Designing a minibinder against a CBM2 domain-containing protein

The target is a CBM2 domain-containing protein from Catellatospora.

Target sequence: MRRTIAAAVTLLAVALPAPASAEPAVTCVYTFTAYPNGFTATIDIRNQGPRLDSWSLRWTVPDGTQLGNAWAARMTQPTPLELTAVNQPWNGTVASGGRISFGWTAVAPTATTPTDITVNGTRC

Starting binder sequence: SSREEFRELQSELLRTLADLAELSGSEAFAEAVERAKSLENFADFRRFASSFSDDELGPFREAALSLFREFAERAQ

Computed backbone of the complex, before any changes:
């Protein structure tokens, strides 16, 4: 009997800090593992600014992406090319210097690192 | 309740594992789905999540530990 071992490629992608007049208060670290039929991914939200009382994220995805399951966030796909994530009722507070992570699975023909992630309307 | 919170955790764990099994085509994830169905409490869940040191199951291990931390934090 042969076991087919799925090759999982983990790509660590670091969102470059925006060159702004003020240092970004919130940054994101996006990681993913690609499979033949989709991917799993996480976003680590890192808060160096004032306490967050809630978090709402939006980013774009390649054509053909379909959101599967999510953990630690409530996620939706409002259009075929967009994913959103909002905090659960019990994890919306992120202290100054704190962080929170959430993740999801998706069916997709390709897996890429988004370049347009926003947290509460601000690019991270 | 603690029992209700565990059933939510187990349900999310099973959905996550099933997705990963389908996406990967991996027998290891499929076997993990069957093992997760027998979990009965948070202690069983912690042992289950901690048992994964295989690179193939790494993404599931990360998801499972994240779920455990969120449910443990909520229960406090």
């Amino acid at each position: 009997m042969r076991r087919t071992i799925a090759a999982a490629v983990t790509l660590l992608a670091v969102a470059l800090p925006a060159p702004a007049s003020a240092e970004p208060a919130v940054t994101c670290v996006y990681t993913f593992t690609a499979y033949p039929n989709g991917f799993t991914a996480t976003i680590d939200i890192r808060n160096q600014g004032p306490r967050l009382d809630s978090w709402s994220l939006r980013w774009t995805v390649p054509d053909g992406t379909q959101l599967g399951n999510a953990w630690a966030a409530r996620m939706t796909q409002p259009t075929p090319l967009e994913l959103t994530a909002v905090n659960q009722p019990w994890n919306g507070t992120v202290a100054s210097g704190g962080r929170i992570s959430f993740g999801w699975t998706a069916v997709a023909p390709t897996a890429t690192t988004p370049t347009d992630i926003t947290v509460n309307g601000t690019r991270c | 309740s603690s029992r209700e919170e565990f059933r939510e955790l187990q349900s999310e764990l099973l959905r996550t594992l099933a997705d990963l099994a389908e996406l990967s085509g991996s027998e290891a994830f499929a076997e993990a789905v069957e093992r997760a169905k027998s979990l009965e409490n948070f202690a069983d869940f912690r042992r289950f999540a901690s048992s994964f040191s295989d690179d193939e199951l790494g993404p599931f291990r990360e998801a499972a530990l994240s779920l455990f931390r969120e449910f443990a934090e909520r229960a406090q």

All structures and effects on binding described here come from computer prediction, not from experiments.

What happens when the starting binder takes E12->N and L23->I in helix 1 and P59->E in helix 4? The design is predicted to bind more tightly and becomes the running best. E12 only grazed target W71, whereas the shorter, neutral N12 hydrogen-bonds to target N69 and the backbone of A70. I23 keeps the leucine's contacts with target Y35, N37 and V107, trades T105 and A106 for G38 and F39, and adds a backbone-to-backbone hydrogen bond with N37. P59 rested on target T33 and T40, while E59 can accept a hydrogen bond from T33. Any of these mutations could account for the gain.

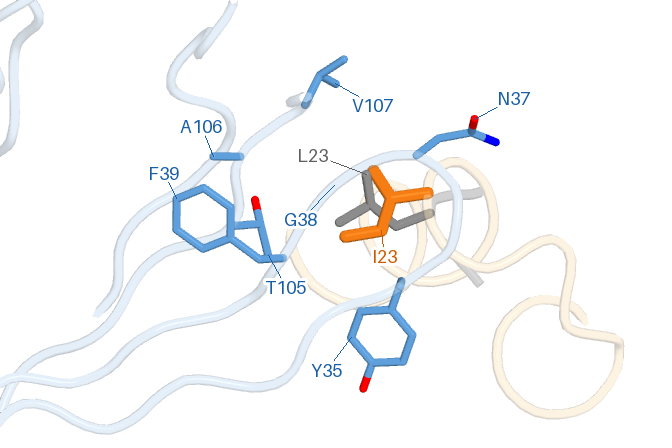
L23->I beside target Y35, N37, G38, F39 and V107, with the old side chain gray, the new one orange and target residues blue. Here and below, any dashes link polar atoms that lie close in one sampled model; a bond that most other predictions lack is treated as absent in the text.

How does the running best fare with A63->I and S66->Q, both in helix 4? It ranks higher, and both mutations are carried forward. Like the alanine, I63 lies against target W71, but offers the ring more nonpolar surface. S66 had no lasting contact, whereas the longer Q66 touches W71 and hydrogen-bonds to it and to the backbone of target S101. Binder E59 also gains hydrogen bonds to target Y35 and T40. Fuller coverage of the tryptophan is a plausible reason for the improvement.

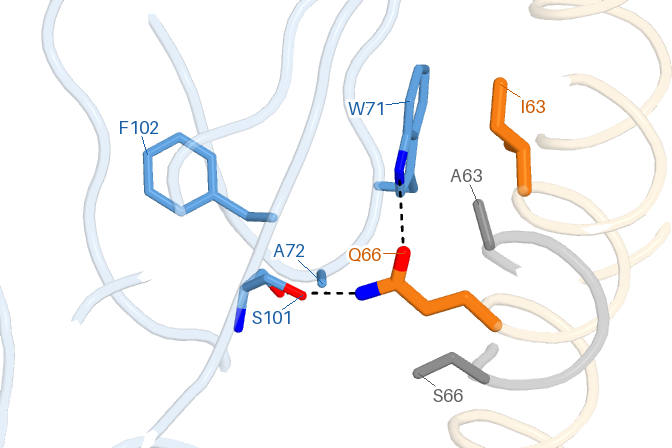
S66->Q and A63->I near target W71, A72, S101 and F102.

What comes of pairing F29->M in helix 2 with I63->V in helix 4? The calculation strongly disfavors the pair. M29 sits against target Y35, which F29 hardly reached, and V63 still meets target W71. The losses appear in helix 1, where N12 and R15 give up contacts with target N69, and I23 leaves target V107. Either mutation may have shifted how the helices sit, but the local contacts do not explain the drop.

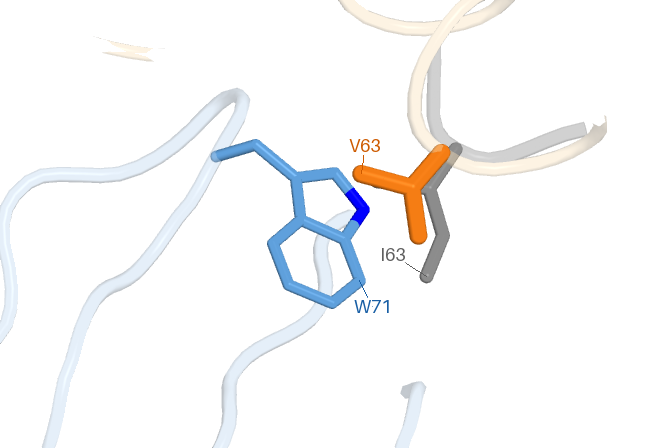
I63->V next to target W71.

What is the effect of R15->Y and I23->T in helix 1? Predicted binding is much weaker. R15 lay along target N69 and hydrogen-bonded to it, while Y15 just brushes it. T23 keeps the backbone bond to target N37 but loses the isoleucine's packing on Y35, N37, G38, F39 and V107. Threonine is branched like isoleucine but smaller and polar, so it probably fills this largely nonpolar patch poorly.

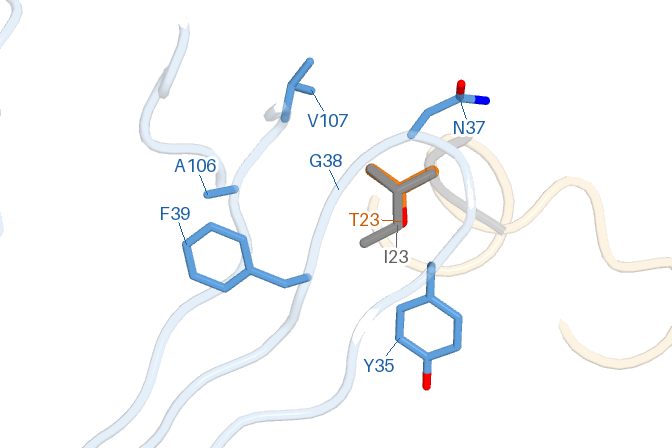
I23->T among target Y35, N37, G38, F39, A106 and V107.

Suppose L20->H in helix 1 is combined with E70->G and R74->W in helix 4: where does the design land? It ranks far lower, and the model cannot place it on the target with confidence. In the running best, L20 touches target Y35, E70 hydrogen-bonds to the backbone of target A72, and R74 lies on target W90. A polar histidine in a leucine's place or a glycine loosening the helix could be responsible, but there are no reliable new contacts to judge by.

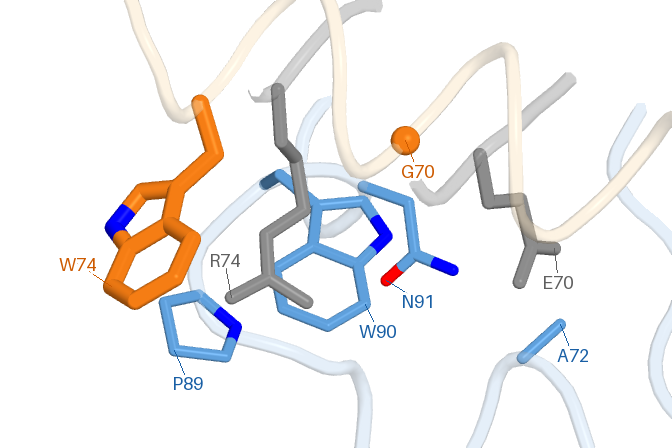
E70->G and R74->W near target A72, P89, W90 and N91.

How do R15->Q, E22->L and I23->L in helix 1 work out alongside E59->N in helix 4? This step is expected to hurt. Q15 touches target N69 without the arginine's hydrogen bond, while L22 adds a bond to target N37 through its backbone. L23 keeps target Y35, G38 and V107 but no longer packs against N37 or F39. The shorter N59 bonds only to target T40, letting go of T33 and Y35. These thinner contacts probably outweigh the new bond.

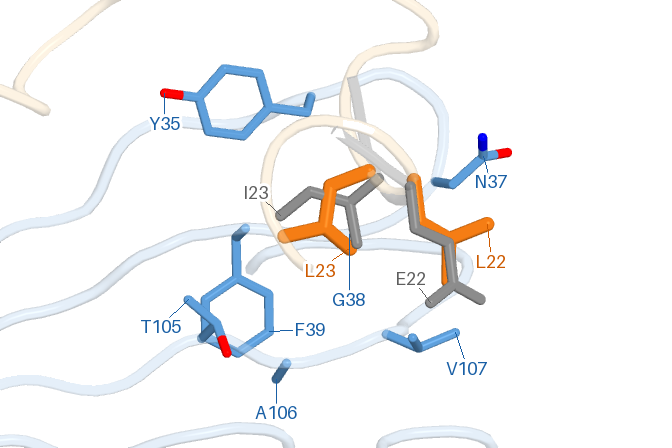
I23->L and E22->L beside target Y35, N37, G38, F39 and V107.

What follows from T16->A in helix 1, F29->M in helix 2 and Q66->L in helix 4? The variant is predicted to bind far more weakly. A16 loses the threonine's hydrogen bond to target N69, and M29 is as marginal at target Y35 as F29 was. Leucine's side chain cannot hydrogen-bond, so L66 forfeits the bonds to target W71 and S101, and it scarcely reaches the ring. Binder N12 also loses its bonds to target N69 and A70, so the cost may be spread over both contacting helices.

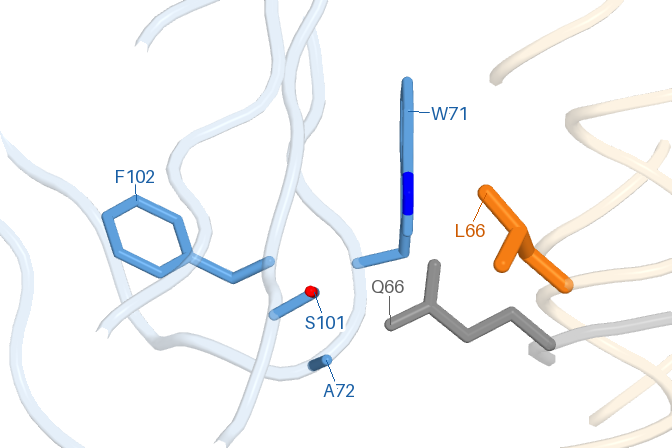
Q66->L near target W71, A72, S101 and F102.

Where do T16->L and I23->V in helix 1, with F29->S in helix 2, leave the design? It ranks below the running best. L16 exchanges a hydrogen bond to target N69 for packing against N69 and W71, and binder N12 loses its bonds to N69. V23 retains most of the isoleucine's contacts but misses target F39, consistent with being one carbon smaller. S29 has no lasting target contact, though removing a large aromatic group could weaken the binder's own core.

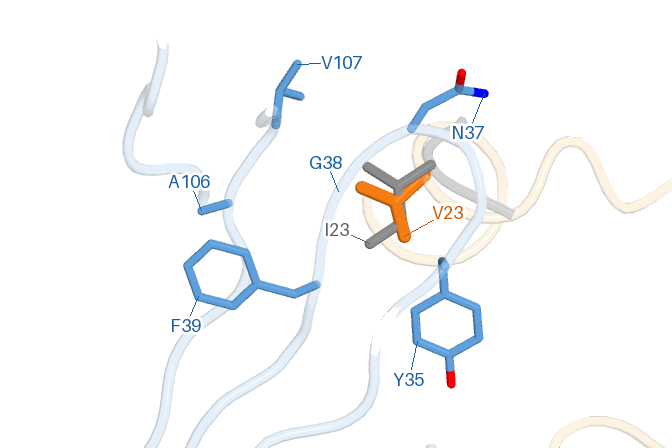
I23->V among target Y35, N37, G38, F39, A106 and V107.

What does the model make of S24->V in helix 1, F29->Y in helix 2, and E59->Y and R74->V in helix 4? The set is heavily disfavored. V24 and V74 keep their predecessors' partners, target Y35 and W90 respectively, while Y29 stays off the target. Y59 rests on target T40 but makes none of the glutamate's hydrogen bonds to T33, Y35 and T40. Binder L20 also parts from target Y35, and I23 from target N37. Added bulk around Y35 may be pushing helix 1 out of position.

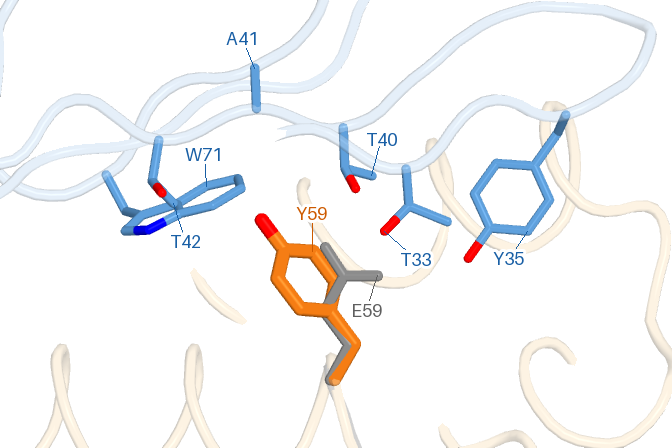
E59->Y near target T33, Y35 and T40.

How does the design respond to T16->E in helix 1 with E59->H and R74->A in helix 4? Its ranking falls sharply. E16 lies against target N69 and W71 without the threonine's hydrogen bond, and binder N12 loses its bonds to target N69 and A70. H59 bonds to target T40 alone, and A74 still touches target W90. The cluster of target hydroxyl groups seems better served by a carboxylate at binder position 59, although a new charge beside W71 may also contribute.

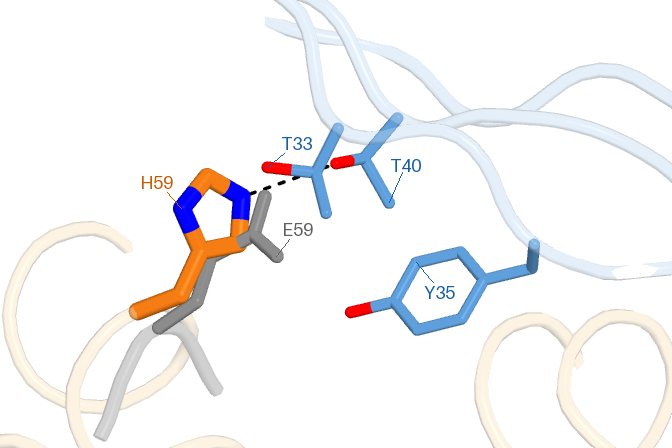
E59->H beside target T33, Y35 and T40.

What about L20->T in helix 1 together with I63->L and R74->E in helix 4? They are expected to hurt considerably. Each new residue keeps its old partner on the target: T20 meets Y35 and adds T40, L63 meets W71, and E74 meets W90 and adds A72. Yet the unchanged binder E59 loses its hydrogen bonds to target T33, Y35 and T40. Reshaping the side chains between the helices may have displaced it, a reminder that more touching need not mean a better fit.

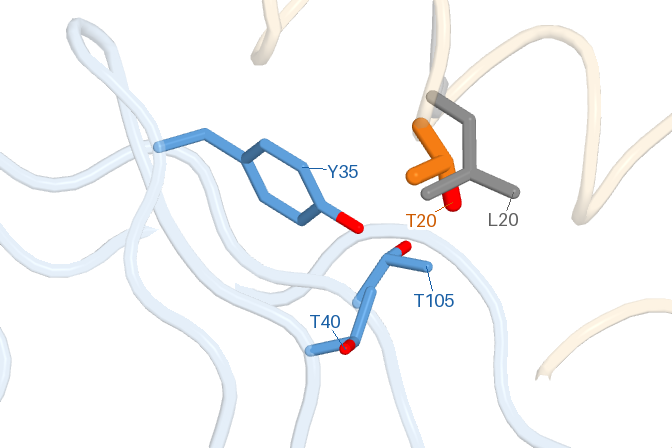
L20->T near target Y35, T40 and T105.

What results from R15->A and I23->R in helix 1 plus Q66->S and E73->A in helix 4? The design ranks far lower, with no trustworthy placement on the target. The mutations remove the side chains that bonded to target N69 (R15) and to target W71 and S101 (Q66), while E73 had no regular contact. A long, charged arginine seems a poor match for the snug site I23 occupied, but this step cannot isolate its effect.

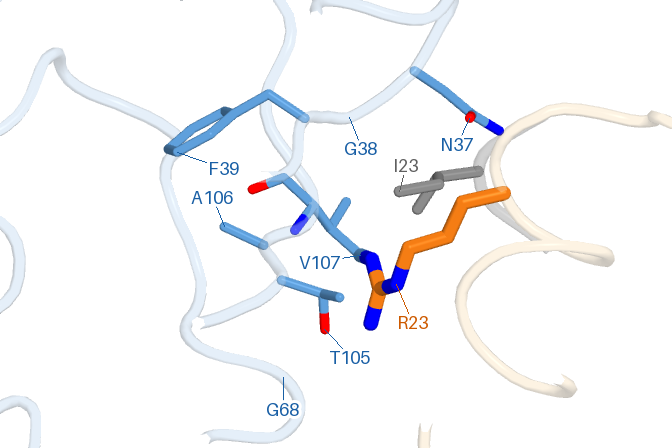
I23->R near target N37, G38, F39, T105, A106 and V107.

And if I23->R comes with N12->S and D19->N, all in helix 1? The calculation again strongly disfavors the design and finds no dependable binding position. N12 had bonded to target N69 and A70, and D19 to target T105 and the backbone of N69. Serine shortens the first side chain, and asparagine removes the second's charge. The arginine common to this step and the previous one is a suspect, though other contacting residues changed each time.

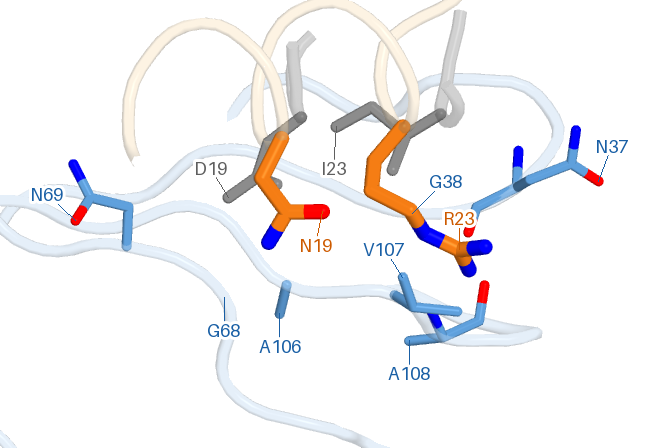
I23->R and D19->N near target N37, G38, N69 and V107, with the variant laid onto the earlier design's pose.

How do D19->E in helix 1 and E59->R in helix 4 compare with the running best? Much weaker binding is predicted. E19 keeps the charge but is one carbon longer, and it touches target G68 and T105 without the aspartate's hydrogen bonds to N69 and T105. R59 reverses the charge and retains only the bond to target T40. Both sites appear to need a hydrogen-bond acceptor of a particular length, though their costs cannot be separated.

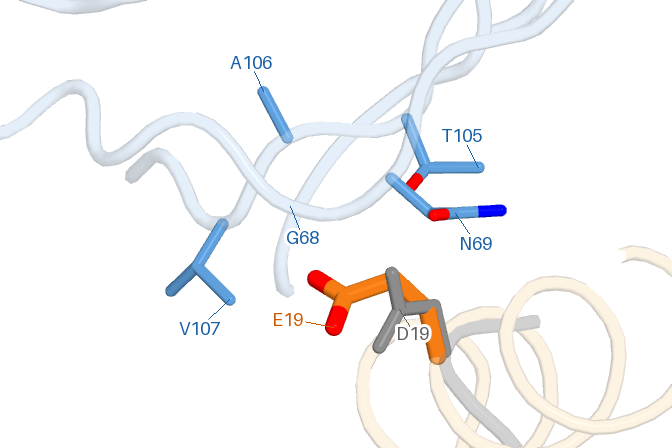
D19->E beside target G68, N69, T105, A106 and V107.

What happens with R15->G, T16->V and E22->R in helix 1 and A75->L in helix 4? The calculation favors this set, and it becomes the running best. G15 replaces the arginine's contacts with a backbone hydrogen bond to target N69, perhaps because the helix can approach more closely. V16 swaps threonine's hydroxyl for a methyl, giving up a bond to N69 and settling against target W71. R22, like E22, only skims target N37 and V107, and position 75 stays away from the target. Binder D19 regains a bond to N69 as N12 loses its own, and E59 drops its bond to target T33. No single mutation can be credited.

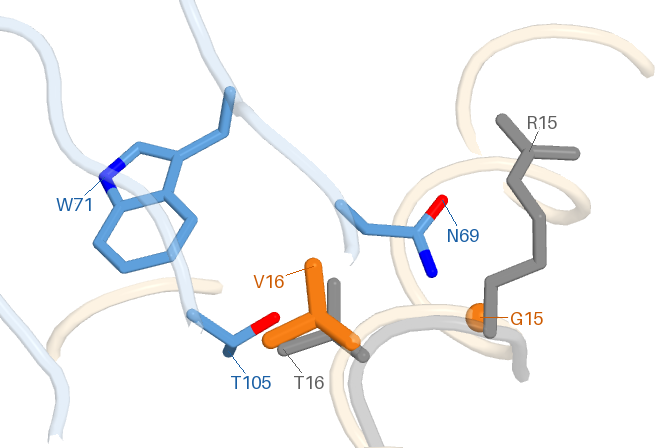
T16->V and R15->G near target N69, W71 and T105.

How does this running best take F71->Y and R74->K in helix 4? The pair is expected to hurt. Neither F71 nor Y71 holds a contact with the target. K74 keeps the positive charge but only grazes target W90, possibly because it lacks arginine's flat guanidinium group. Binder Q66 and E70 gain contacts with target W71 and A72 respectively, while N12 loses its bond to the backbone of target A70.

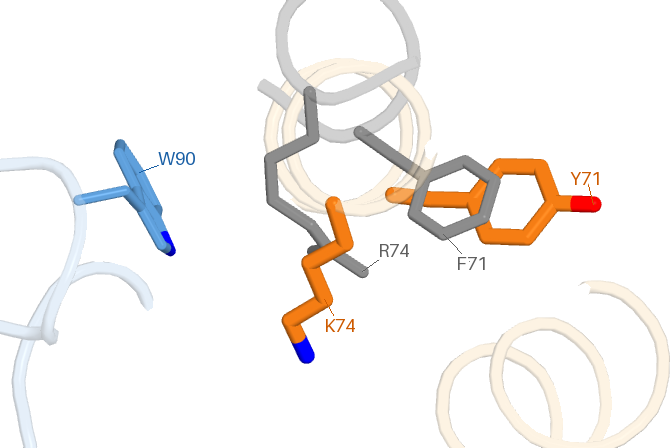
R74->K and F71->Y near target W90, with the old binder laid onto the new pose.

What is the outcome of A43->D in helix 3 with L57->V and F71->Y in helix 4? The design ranks lower. None of these positions has a sustained target contact before or after. Binder E59 regains its bond to target T33 and E70 touches target A72, but N12 again loses its bond to target A70. The contacts explain little here, and the cause may lie in the binder's own packing.

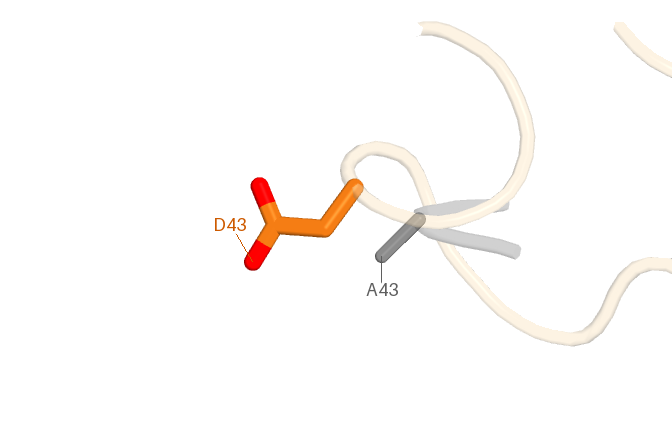
A43->D, with no target residue close enough to be drawn.

The best design overall carries E12->N, R15->G, T16->V, E22->R, L23->I, P59->E, A63->I, S66->Q and A75->L. It ranks far above the start, and its interface is predicted with confidence.

Final binder sequence: SSREEFRELQSNLLGVLADLARISGSEAFAEAVERAKSLENFADFRRFASSFSDDELGEFREIALQLFREFAERLQ

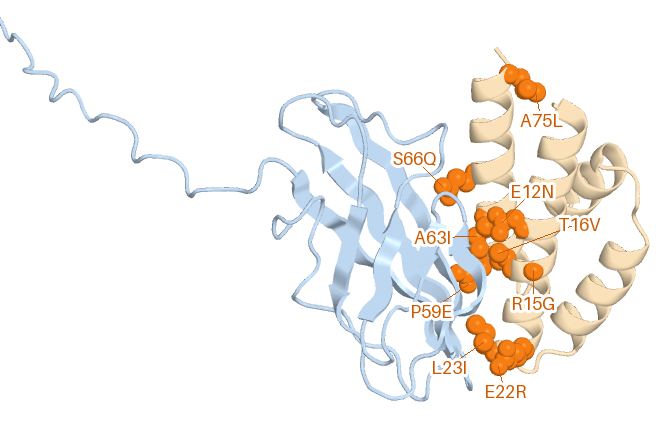
The whole final complex, with the target pale blue, the binder pale orange and side chains that differ from the start as orange spheres.

The predictions favor a binder that lays helices 1 and 4 across the target's strands and covers its aromatic residues. Target W71 is met by nonpolar binder residues V16, I63 and L67, target Y35 by L20, I23 and S24, and target W90 by R74. At binder position 23, isoleucine appears the best match for the patch formed by target Y35, N37, G38, F39 and V107.

Around this packing, the predictions favor polar groups with the right reach: binder N12 for the backbone of target A70, D19 for target N69 and T105, E59 for target Y35 and T40, and Q66 for the backbone of target S101. Glycine at binder position 15 is compatible with a backbone bond to target N69.

They disfavor designs with a smaller, polar or charged residue at binder position 23, a polar one at 20, or replacements for D19, E59, I63, Q66 or R74. Changes to F29 and F71, which make little or no target contact, also appear only in lower-ranked designs. Since every step combined mutations, these preferences are inferences from groups of changes.